Notes on a nanobody against a sensory rhodopsin transducer

Target, the bacterial sensory rhodopsin transducer (possibly one domain of it): MNKEIGAKIWLIPDAYLPEIGDPNLPSHESTCILNVNDKPAKVKFTFYFEDRDPIESKEIIVLPERTWHVRLDKSEEILGVKLERNVPFAIKVESDVKIVVQHSRLDTRQPNLSYMTAIAWNVD
Starting nanobody: QVQLVESGGGLVQAGGSLRLSCAASGFDDGPRGGAWYRQAPGKEREWVAAIYVRYPDEKYADSVKGRFTISRDNAKNTVYLQMNSLKPEDTAVYYCYVRHGMQYWGQGTQVTVSA

Backbone model:
């Protein structure tokens, strides 16, 4: 059997939804999930806050050899968890098959735009 | 609103064939991929097959390779699962799954394979 590629647990310590900014290009964050394996990945998010208990999401599926760029500004529709803008949080991403996770933020509150991206921290 | 409707389930003897359909409505954009899952009583839902639309690429769970074929009719926005050489262990409720921004599931269609 070929070795699975990726990891099953990923951590993103810095997450934040800026105010909408440009309504034609709203500020948002994406948690980007890559499944390079030949089986679907069942993926769950846990959101951590400075001042309240964590919240677990419903599971989502990333089909074999596909990606899903999960928009966190649409987290209620996708994940069943409403995330507030202007509140810092952190993310744990768990999967039953190995995946790779990247996180990005687009901030359109200023005309020059701010964009950041980082590979999440993996835990084998 | 978005709907996925499965049909084509039924009772069949081992070795027989069935063809499942998943009709999608409420999506305004072009062709779509899909997947089939199944759930036997007392078991977790398991993946069966997936089809990707733009460059047709079919994936199958090992347990159904060579016996099941997934296909699509773009004009009808319908995904099919042709199930041949059916076995009693294929007995399950079969669900259509689509991701398009959100996740969508059909209500399921029962397939029963008698020995």
């Amino acid at each position: 059997m070929n070795k699975e590629i990726g990891a099953k647990i990923w951590l993103i310590p810095d997450a934040y939804l800026p105010e909408i900014g440009d309504p034609n290009l709203p500020s948002h964050e994406s948690t980007c999930i890559l499944n390079v394996n030949d089986k679907p990945a069942k993926v769950k998010f846990t959101f951590y806050f400075e001042d309240r208990d964590p919240i677990e999401s419903k599971e989502i599926i990333v089909l074999p050899e596909r990606t899903w760029h999960v928009r966190l500004d649409k987290s209620e529709e996708i994940l069943g968890v409403k995330l507030e803008r202007n509140v810092p949080f952190a993310i744990k991403v768990e999967s039953d098959v190995k995946i790779v996770v990247q996180h990005s933020r687009l901030d359109t509150r200023q005309p020059n735009l701010s964009y950041m991206t980082a590979i999440a921290w993996n835990v084998d | 609103q978005v709907q996925l409707v499965e049909s084509g389930g039924g009772l069949v003897q081992a070795g027989g064939s069935l063809r499942l359909s998943c009709a999608a409505s409420g999506f305004d954009d072009g062709p779509r991929g899909g997947a089939w899952y199944r759930q036997a009583p007392g078991k977790e839902r398991e993946w069966v097959a997936a089809i990707y639309v733009r460059y047709p690429d079919e994936k199958y769970a090992d347990s159904v390779k060579g016996r099941f074929t997934i296909s699509r009719d773009n004009a009808k926005n319908t995904v099919y699962l042709q199930m041949n050489s059916l076995k009693p262990e294929d007995t399950a409720v079969y669900y259509c799954y689509v991701r398009h921004g959100m996740q969508y599931w059909g209500q399921g269609t029962q397939v029963t394979v008698s020995a």

Residues were numbered sequentially along each chain shown, not by an antibody scheme. Everything below, structures and outcomes alike, was computed from a model's view of the interface; nothing was measured, and whether any design really binds is unknown.

The modelled site on the target ran along strand residues Ile60, Ile61 and Glu65 to Trp68, with loop residues Pro40, Leu63 and Pro64 beside them and helix residues Glu77 and Ile78 at one edge. In the starting nanobody, framework residues Tyr37 and Trp105 lay against target Ile61, Trp47 against Pro40 and Pro64, and Glu44 paired with Lys42. CDR2 supplied Tyr52, Asp57 and Lys59 around Leu63 to Arg66. CDR3 supplied Tyr97, Arg99, Met102 and Gln103 across the strands and the helix.

The first candidate carried p.Lys59Arg/p.Gln103Val. It was computed to be strongly unfavorable, and the starting design stayed the best design so far. CDR2 Lys59 had formed a salt bridge with target Glu65. CDR3 Gln103 had hydrogen-bonded through its side chain to the backbone of Glu59 and Ile61 while resting on Ile60 and Trp68. The model settled on no reliable placement for the variant, so its new contacts could not be read. Valine cannot make Gln103's hydrogen bonds, which may have contributed.

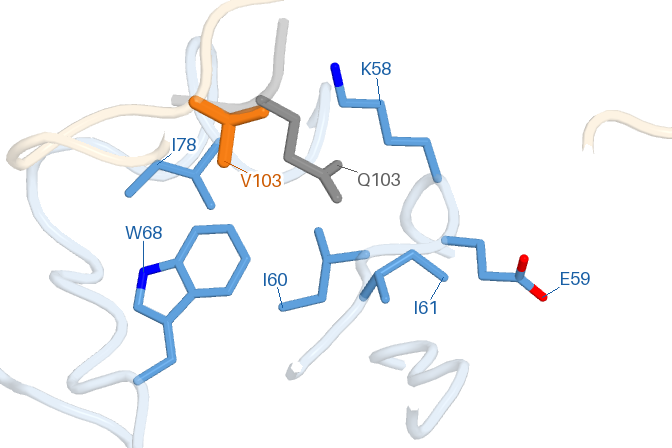
Close-up of p.Gln103Val, old side chain gray and new one orange, with target residues including Glu59, Ile60, Ile61 and Trp68 in blue. The close-ups each come from a single predicted structure, whose polar contacts are dashed; the text counts only contacts that most of the models share.

The next candidate was p.Tyr52Trp/p.Gln103Ala, computed to be strongly unfavorable and not kept. Tyr52, in CDR2, had rested on target Leu63 and Arg66 and hydrogen-bonded to the backbone of Pro64. The variant's pose was again too uncertain to interpret. Alanine removed the polar group of Gln103, a plausible cost, but the larger ring at 52 changed at the same time.

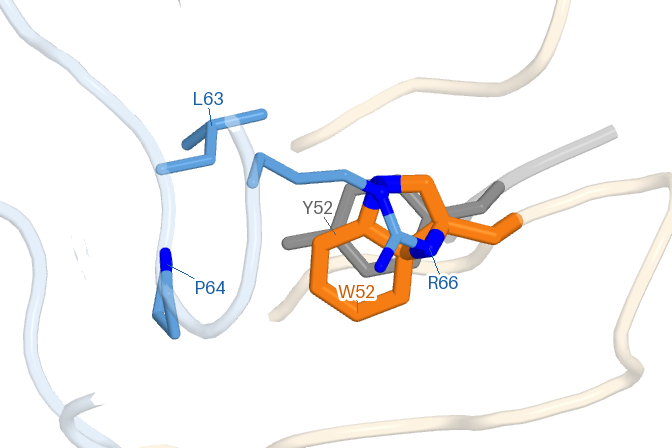
Close-up of p.Tyr52Trp with target residues Leu63, Pro64 and Arg66.

With p.Tyr52Arg/p.Lys59Pro, both in CDR2, the change was computed to be unfavorable, and the best design so far was unchanged. Arg52 took up a salt bridge with target Glu65, the partner Lys59 had held, while Pro59 merely touched Pro64. The Ile51 backbone gained a hydrogen bond to Arg66, and Met102 reached Ile78. The likely problem was that one charge pair replaced another while Tyr52's contact with Leu63 was lost.

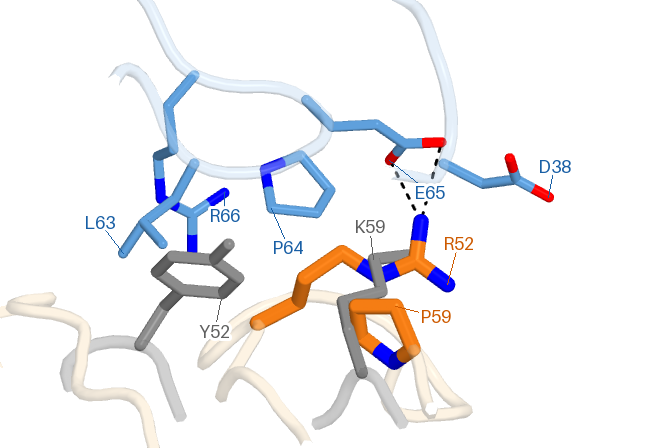
Close-up of p.Tyr52Arg/p.Lys59Pro with target residues Asp38, Leu63, Pro64, Glu65 and Arg66.

A candidate with p.Asp57Gly/p.Tyr97Glu/p.Gly101Ser followed, and it was computed to be strongly unfavorable; none of the three was kept. Asp57 had paired with target Arg66, though close to the like-charged Glu65. Tyr97, in CDR3, had lain on Ile61 and Leu63 and hydrogen-bonded to the Ile61 backbone, and Gly101 had made only slight contact with Trp68 and Ile78. No dependable pose emerged. An acid facing the nonpolar Ile61 and Leu63 was probably a poor exchange for tyrosine's ring, though the trial did not isolate it.

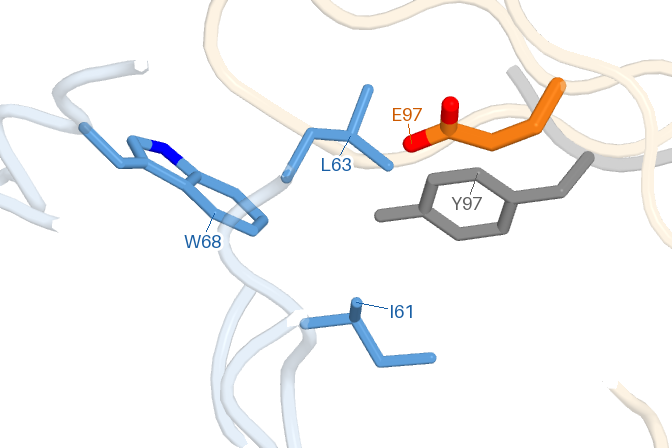
Close-up of p.Tyr97Glu with target residues Ile61, Leu63 and Trp68.

The mutations p.Tyr52Phe/p.Arg99Phe/p.Met102Arg were computed to be neither favorable nor unfavorable, and the best design so far was retained. Phe52 stayed on target Leu63 and Arg66 without the hydrogen bond to Pro64. Phe99 stayed on Trp68 but lost Arg99's hydrogen bond to the Thr67 backbone. Arg102 made only slight contact with Trp68 and Glu77, where Met102 had packed against Glu77. The retained aromatic contacts may have offset the lost hydrogen bonds.

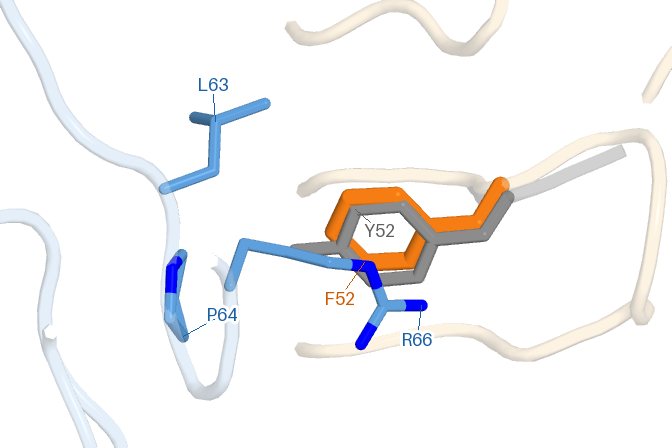
Close-up of p.Tyr52Phe with target residues Leu63, Pro64 and Arg66.

Two neighbors in CDR3 changed in p.Gly101Asp/p.Met102Ala. This candidate was computed to be favorable, and both mutations were carried forward. Ala102 kept the contact with target Glu77 and added one with Ile78. Asp101 sat at the fringe of Trp68, Glu77 and Ile78, and Gln103 gave up its contact with Trp68. A small nonpolar side chain probably suited the patch by Ile78, but the gain belonged to the pair.

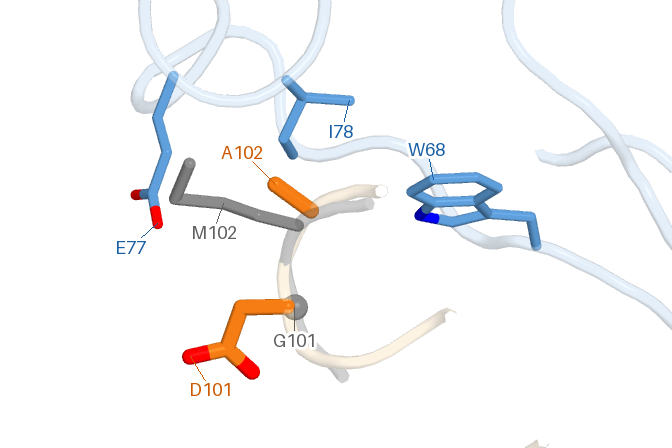
Close-up of p.Gly101Asp/p.Met102Ala with target residues Trp68, Glu77 and Ile78.

Next came p.Tyr55Asp in CDR2 with p.His100Ser in CDR3. The pair was computed to be favorable and became part of the best design so far. Tyr55 had made no steady contact, whereas Asp55 formed a salt bridge with target Arg66, a natural match of opposite charges and a likely contributor. Position 100 touched nothing steadily before or after. Elsewhere, Arg99 again hydrogen-bonded to the Thr67 backbone and Gln103 again rested on Trp68.

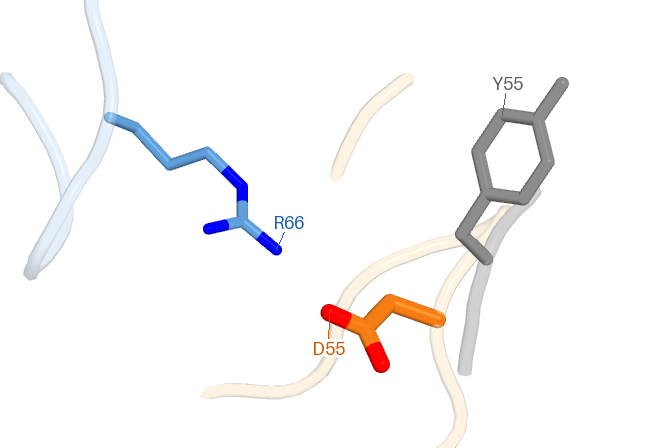
Close-up of p.Tyr55Asp with target residue Arg66.

The candidate p.Tyr52Asp/p.Asp55Glu was computed to be unfavorable, so Tyr52 and Asp55 stayed. Asp52 formed a salt bridge with target Arg66, and Asp57 gained one too, while Glu55 lost the bridge Asp55 had made. Arg66 therefore still had acidic partners. What disappeared was the tyrosine's contact with Leu63 and its hydrogen bond to Pro64, which extra charge probably could not replace.

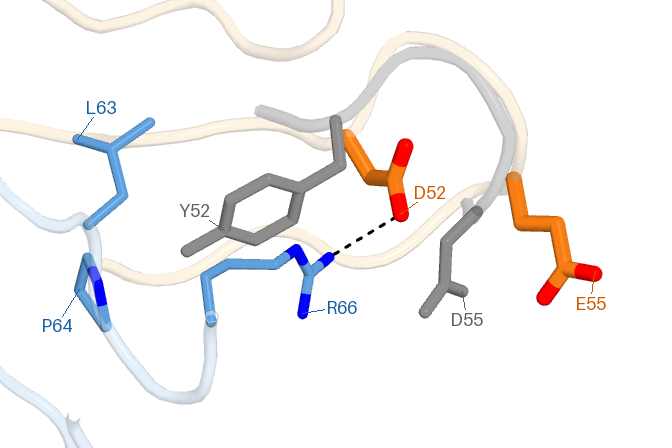
Close-up of p.Tyr52Asp/p.Asp55Glu with target residues Leu63, Pro64 and Arg66.

Positions 101 and 102 were revisited with p.Asp101Gln/p.Ala102Arg, computed to be unfavorable and set aside. Asp101 had by then formed a salt bridge with target Lys74; uncharged Gln101 could only brush Trp68, Lys74 and Ile78. Arg102 lost Ala102's contact with Ile78 and lay loosely by Trp68 and Glu77, and Gln103 came away from Trp68. Losing the charge pair with Lys74 is a reasonable partial explanation.

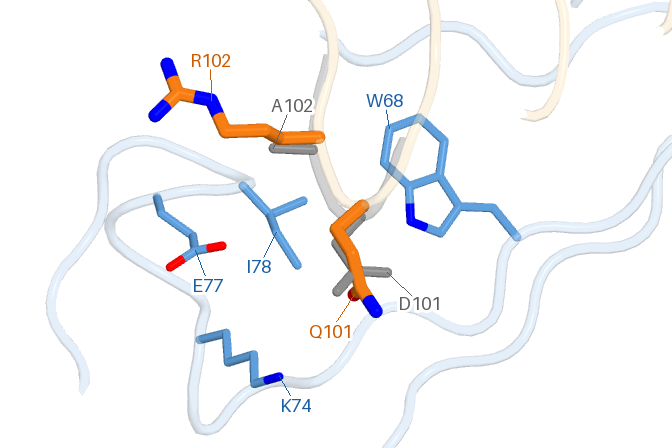
Close-up of p.Asp101Gln/p.Ala102Arg with target residues Trp68, Lys74, Glu77 and Ile78.

In CDR3, p.Arg99Phe/p.Gln103Met was computed to be strongly unfavorable, and the best design so far stood. Phe99 moved from target Trp68 to Leu63 and lost the hydrogen bond to Thr67. Met103 still covered Ile60 and Trp68 but made neither of glutamine's hydrogen bonds to the Glu59 and Ile61 backbone. Those missing bonds probably mattered, since the greasy contact survived.

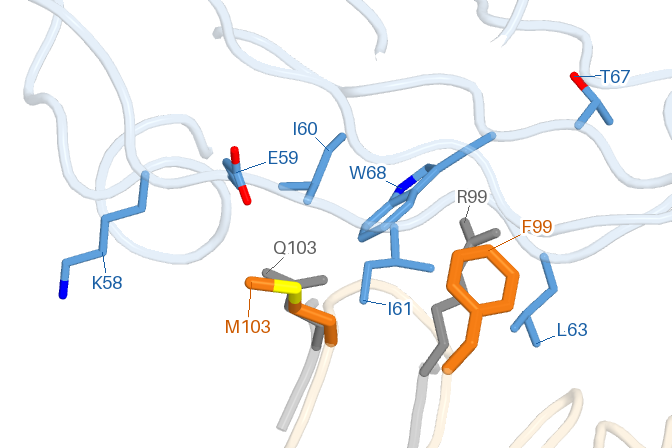
Close-up of p.Arg99Phe/p.Gln103Met with target residues including Glu59, Ile60, Ile61, Leu63, Thr67 and Trp68.

The pair p.Gly33Tyr/p.Asp55Gly, in CDR1 and CDR2, was computed to be strongly unfavorable and was dropped. Tyr33 gained contact with target Leu63 and Arg66, where Gly33 had only grazed Leu63. Gly55 lost the salt bridge with Arg66, although Asp57 formed one. Meanwhile Tyr52 lost its hydrogen bond to Pro64, Tyr97 left Leu63, and Trp47 left Lys39. The bulky newcomer may have displaced side chains already using that surface.

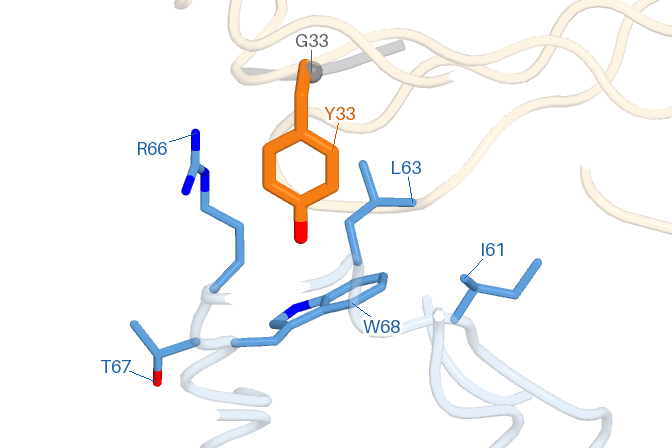
Close-up of p.Gly33Tyr with target residues Ile61, Leu63, Arg66, Thr67 and Trp68.

For p.Gly34Pro/p.Tyr52Asn, the result was computed to be strongly unfavorable, with neither mutation retained. Pro34 lost even the faint touch Gly34 had made on target Leu63. Asn52 kept Arg66 but lost Leu63 and the hydrogen bond to Pro64. Ala35 moved onto Leu63 and Asp57 paired with Arg66, yet Asp55 lost its own pairing there, and Trp47 and Lys59 each lost a contact. Asparagine's small polar side chain was probably a weak substitute for the ring.

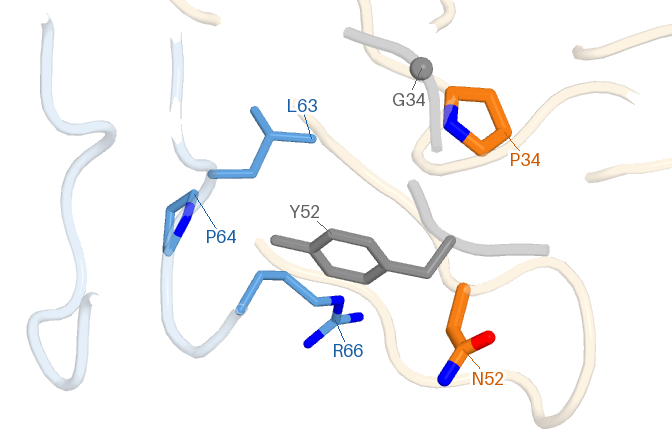
Close-up of p.Gly34Pro/p.Tyr52Asn with target residues Leu63, Pro64 and Arg66.

Three CDR3 mutations, p.Arg99His/p.Ala102Arg/p.Gln103Asp, were computed to be unfavorable together, leaving the best design so far in place. His99 kept target Trp68 but not the hydrogen bond to Thr67. Arg102 packed on Trp68 and Glu77 and hydrogen-bonded to the Glu77 backbone, losing Ile78. Asp103 kept Ile60, Trp68 and the bond to the Ile61 backbone, but not the one to Glu59. The shorter, charged aspartate was probably an incomplete stand-in for glutamine.

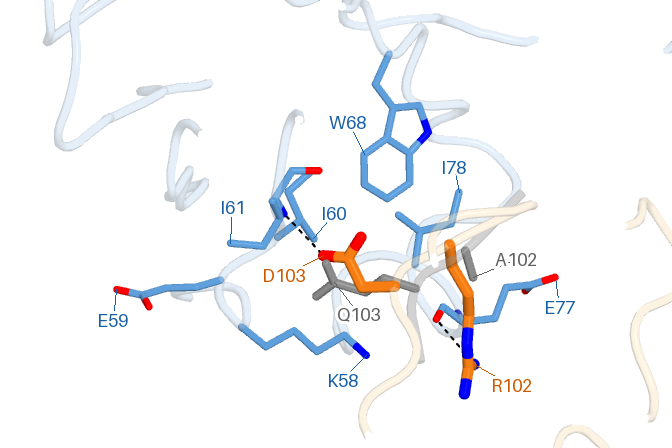
Close-up of p.Ala102Arg/p.Gln103Asp with target residues including Glu59, Ile60, Ile61, Trp68, Glu77 and Ile78.

The candidate p.Ala35Val/p.Tyr104Arg was computed to be strongly unfavorable and went no further. Ala35, in CDR1, had lightly touched target Leu63, and Tyr104, in CDR3, had hydrogen-bonded to Glu77. The model could not place the variant with confidence, so the contacts do not explain the result.

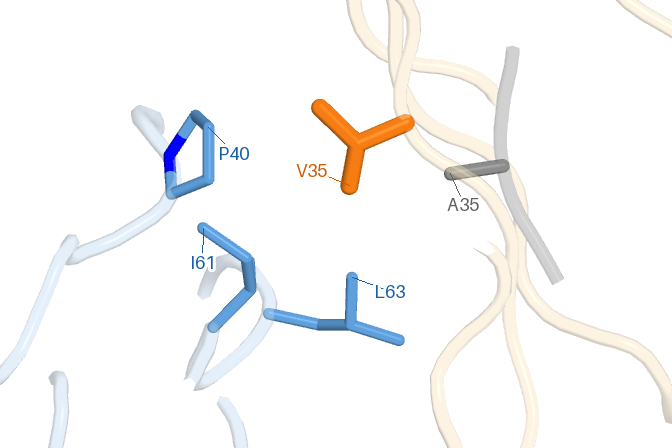
Close-up of p.Ala35Val with target residues Pro40, Ile61 and Leu63.

With p.Tyr52Asp/p.Gln103Trp/p.Tyr104His, the outcome was computed to be strongly unfavorable, and all three original residues were kept. The mutations put at risk Tyr52's contacts with target Leu63 and Arg66, Gln103's hydrogen bonds to the Glu59 and Ile61 backbone, and Tyr104's bond to Glu77. No trustworthy pose showed what replaced them. Tryptophan's bulk at 103 may have been hard to fit, but the three effects cannot be separated.

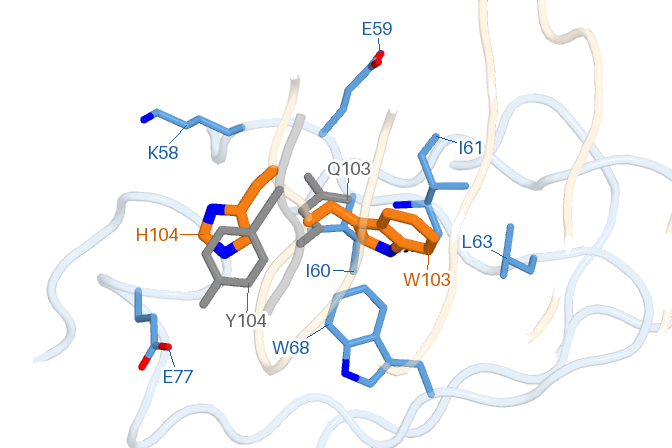
Close-up of p.Gln103Trp/p.Tyr104His with target residues including Glu59, Ile60, Ile61, Trp68 and Glu77.

CDR1 and CDR2 changed together in p.Pro31Ile/p.Gly34Met/p.Lys59Arg. The set was computed to be favorable, and all three mutations entered the best design so far. Arg59 kept the contact with target Pro64 and the salt bridge with Glu65, as expected from its unchanged charge, though it lay near the like-charged Arg66. Ile31 and Met34 made no steady contact. Tyr52 added contact with Pro64, while Asp55 lost its bridge to Arg66. These contacts do not clearly account for the gain.

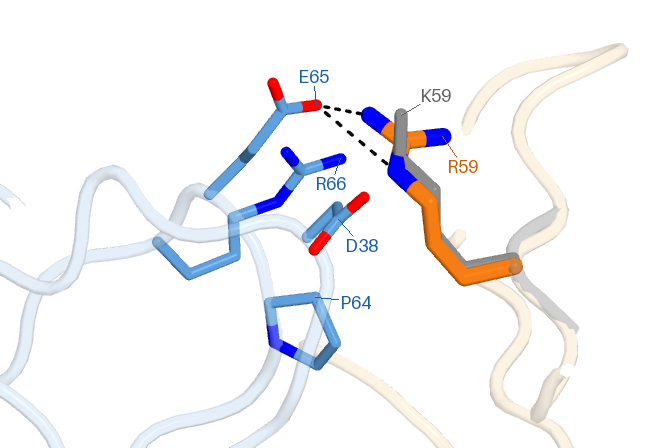
Close-up of p.Lys59Arg with target residues Asp38, Pro64, Glu65 and Arg66.

The candidate p.Gly33Lys/p.Arg99Lys/p.Gln103Tyr was computed to be strongly unfavorable and was not adopted. Gly33 had grazed target Leu63, Arg99 had lain on Trp68, and Gln103 had held its two backbone hydrogen bonds. With no reliable pose, the new contacts stayed unknown. A charged lysine beside nonpolar Leu63 was one possible burden among three.

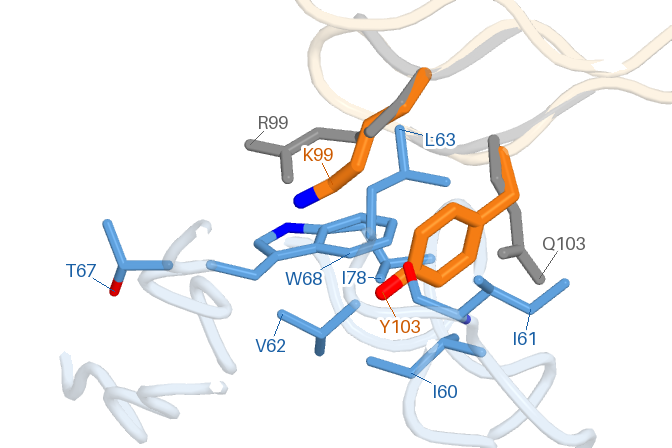
Close-up of p.Arg99Lys/p.Gln103Tyr, laid onto the earlier design's pose, with target residues including Ile60, Ile61, Leu63, Thr67 and Trp68.

Next, p.Ala35Arg/p.Arg99Lys was computed to be strongly unfavorable, and neither mutation was kept. Ala35 had only skimmed target Leu63, and Arg99 had rested on Trp68. The variant had no pose worth reading, but a long charged side chain in place of alanine was probably hard to accommodate near Leu63.

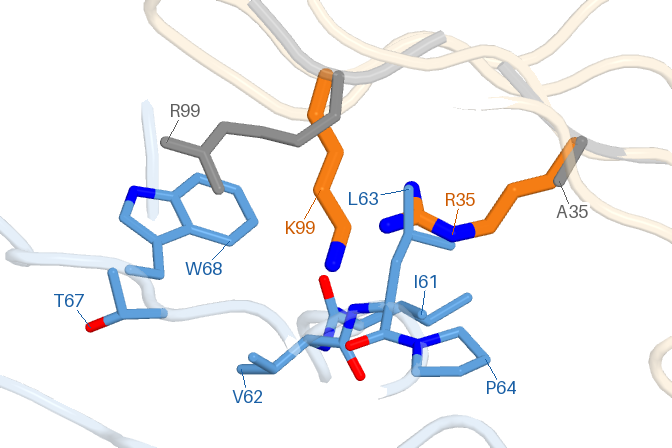
Close-up of p.Ala35Arg/p.Arg99Lys, laid onto the earlier design's pose, with target residues including Ile61, Leu63, Pro64, Thr67 and Trp68.

The candidate p.Arg99Ile/p.Gln103Phe was computed to be strongly unfavorable, and the best design so far remained. Arg99's contact with target Trp68 and Gln103's hydrogen bonds to Glu59 and Ile61 were both at stake, and the variant's placement was unreliable. Phenylalanine cannot make glutamine's side-chain hydrogen bonds, a probable part of the loss.

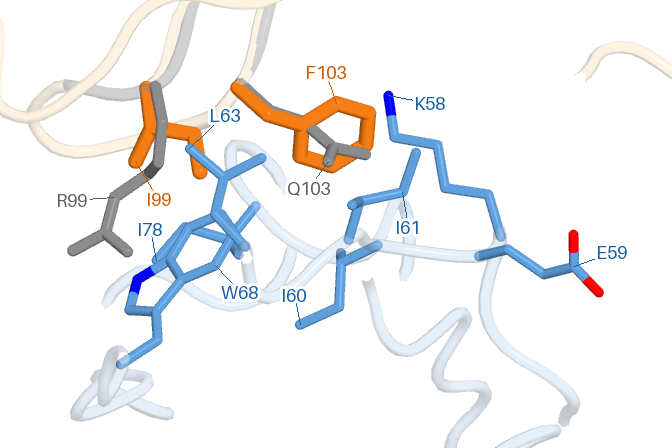
Close-up of p.Arg99Ile/p.Gln103Phe with target residues including Glu59, Ile60, Ile61, Leu63 and Trp68.

The overall best was therefore the candidate that added p.Pro31Ile/p.Gly34Met/p.Lys59Arg to the earlier p.Gly101Asp/p.Met102Ala and p.Tyr55Asp/p.His100Ser. Relative to the starting nanobody it was computed to be strongly favorable, with a confidently modelled interface.

Final design: QVQLVESGGGLVQAGGSLRLSCAASGFDDGIRGMAWYRQAPGKEREWVAAIYVRDPDERYADSVKGRFTISRDNAKNTVYLQMNSLKPEDTAVYYCYVRSDAQYWGQGTQVTVSA

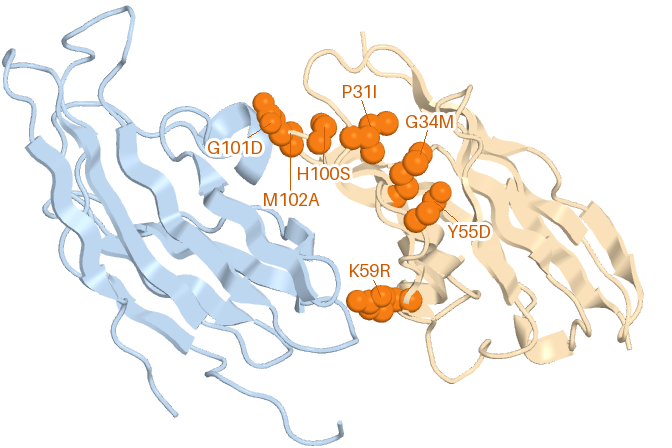
The whole final complex, target pale blue and binder pale orange, with the side chains that differ from the start as orange spheres.

Taken together, the predictions favor a binder that keeps glutamine at 103, where a polar side chain can hydrogen-bond to the backbone of target Glu59 and Ile61 while covering Ile60 and Trp68. Valine, alanine, methionine, aspartate, tryptophan, tyrosine and phenylalanine all appeared there in unfavorable candidates, though always with other mutations. Position 52 favors tyrosine against Leu63, Pro64 and Arg66. Phenylalanine appeared there in a neutral candidate, while arginine, aspartate, asparagine and tryptophan came only in unfavorable ones.

Position 59 favors a positive charge facing Glu65. Arginine there was part of one failure and one gain, so its advantage over lysine is unproven. At 102, small alanine beside Glu77 and Ile78 looks preferable to arginine, and at 101 aspartate can pair with Lys74. Position 99 is best left as arginine on Trp68; phenylalanine was tolerated once, but not alongside methionine at 103. Asp55 arrived with a gain, yet its bridge to Arg66 was absent from the final model, so its value is less certain.

Tyr97 is best kept on Ile61 and Leu63, and bulk or charge at 33 and 35 near Leu63 is best avoided, with the caution that those changes were never tested alone. Framework residues Tyr37, Glu44, Trp47 and Trp105 also contribute modelled contacts, and with no variants tried there, keeping them is the prudent choice.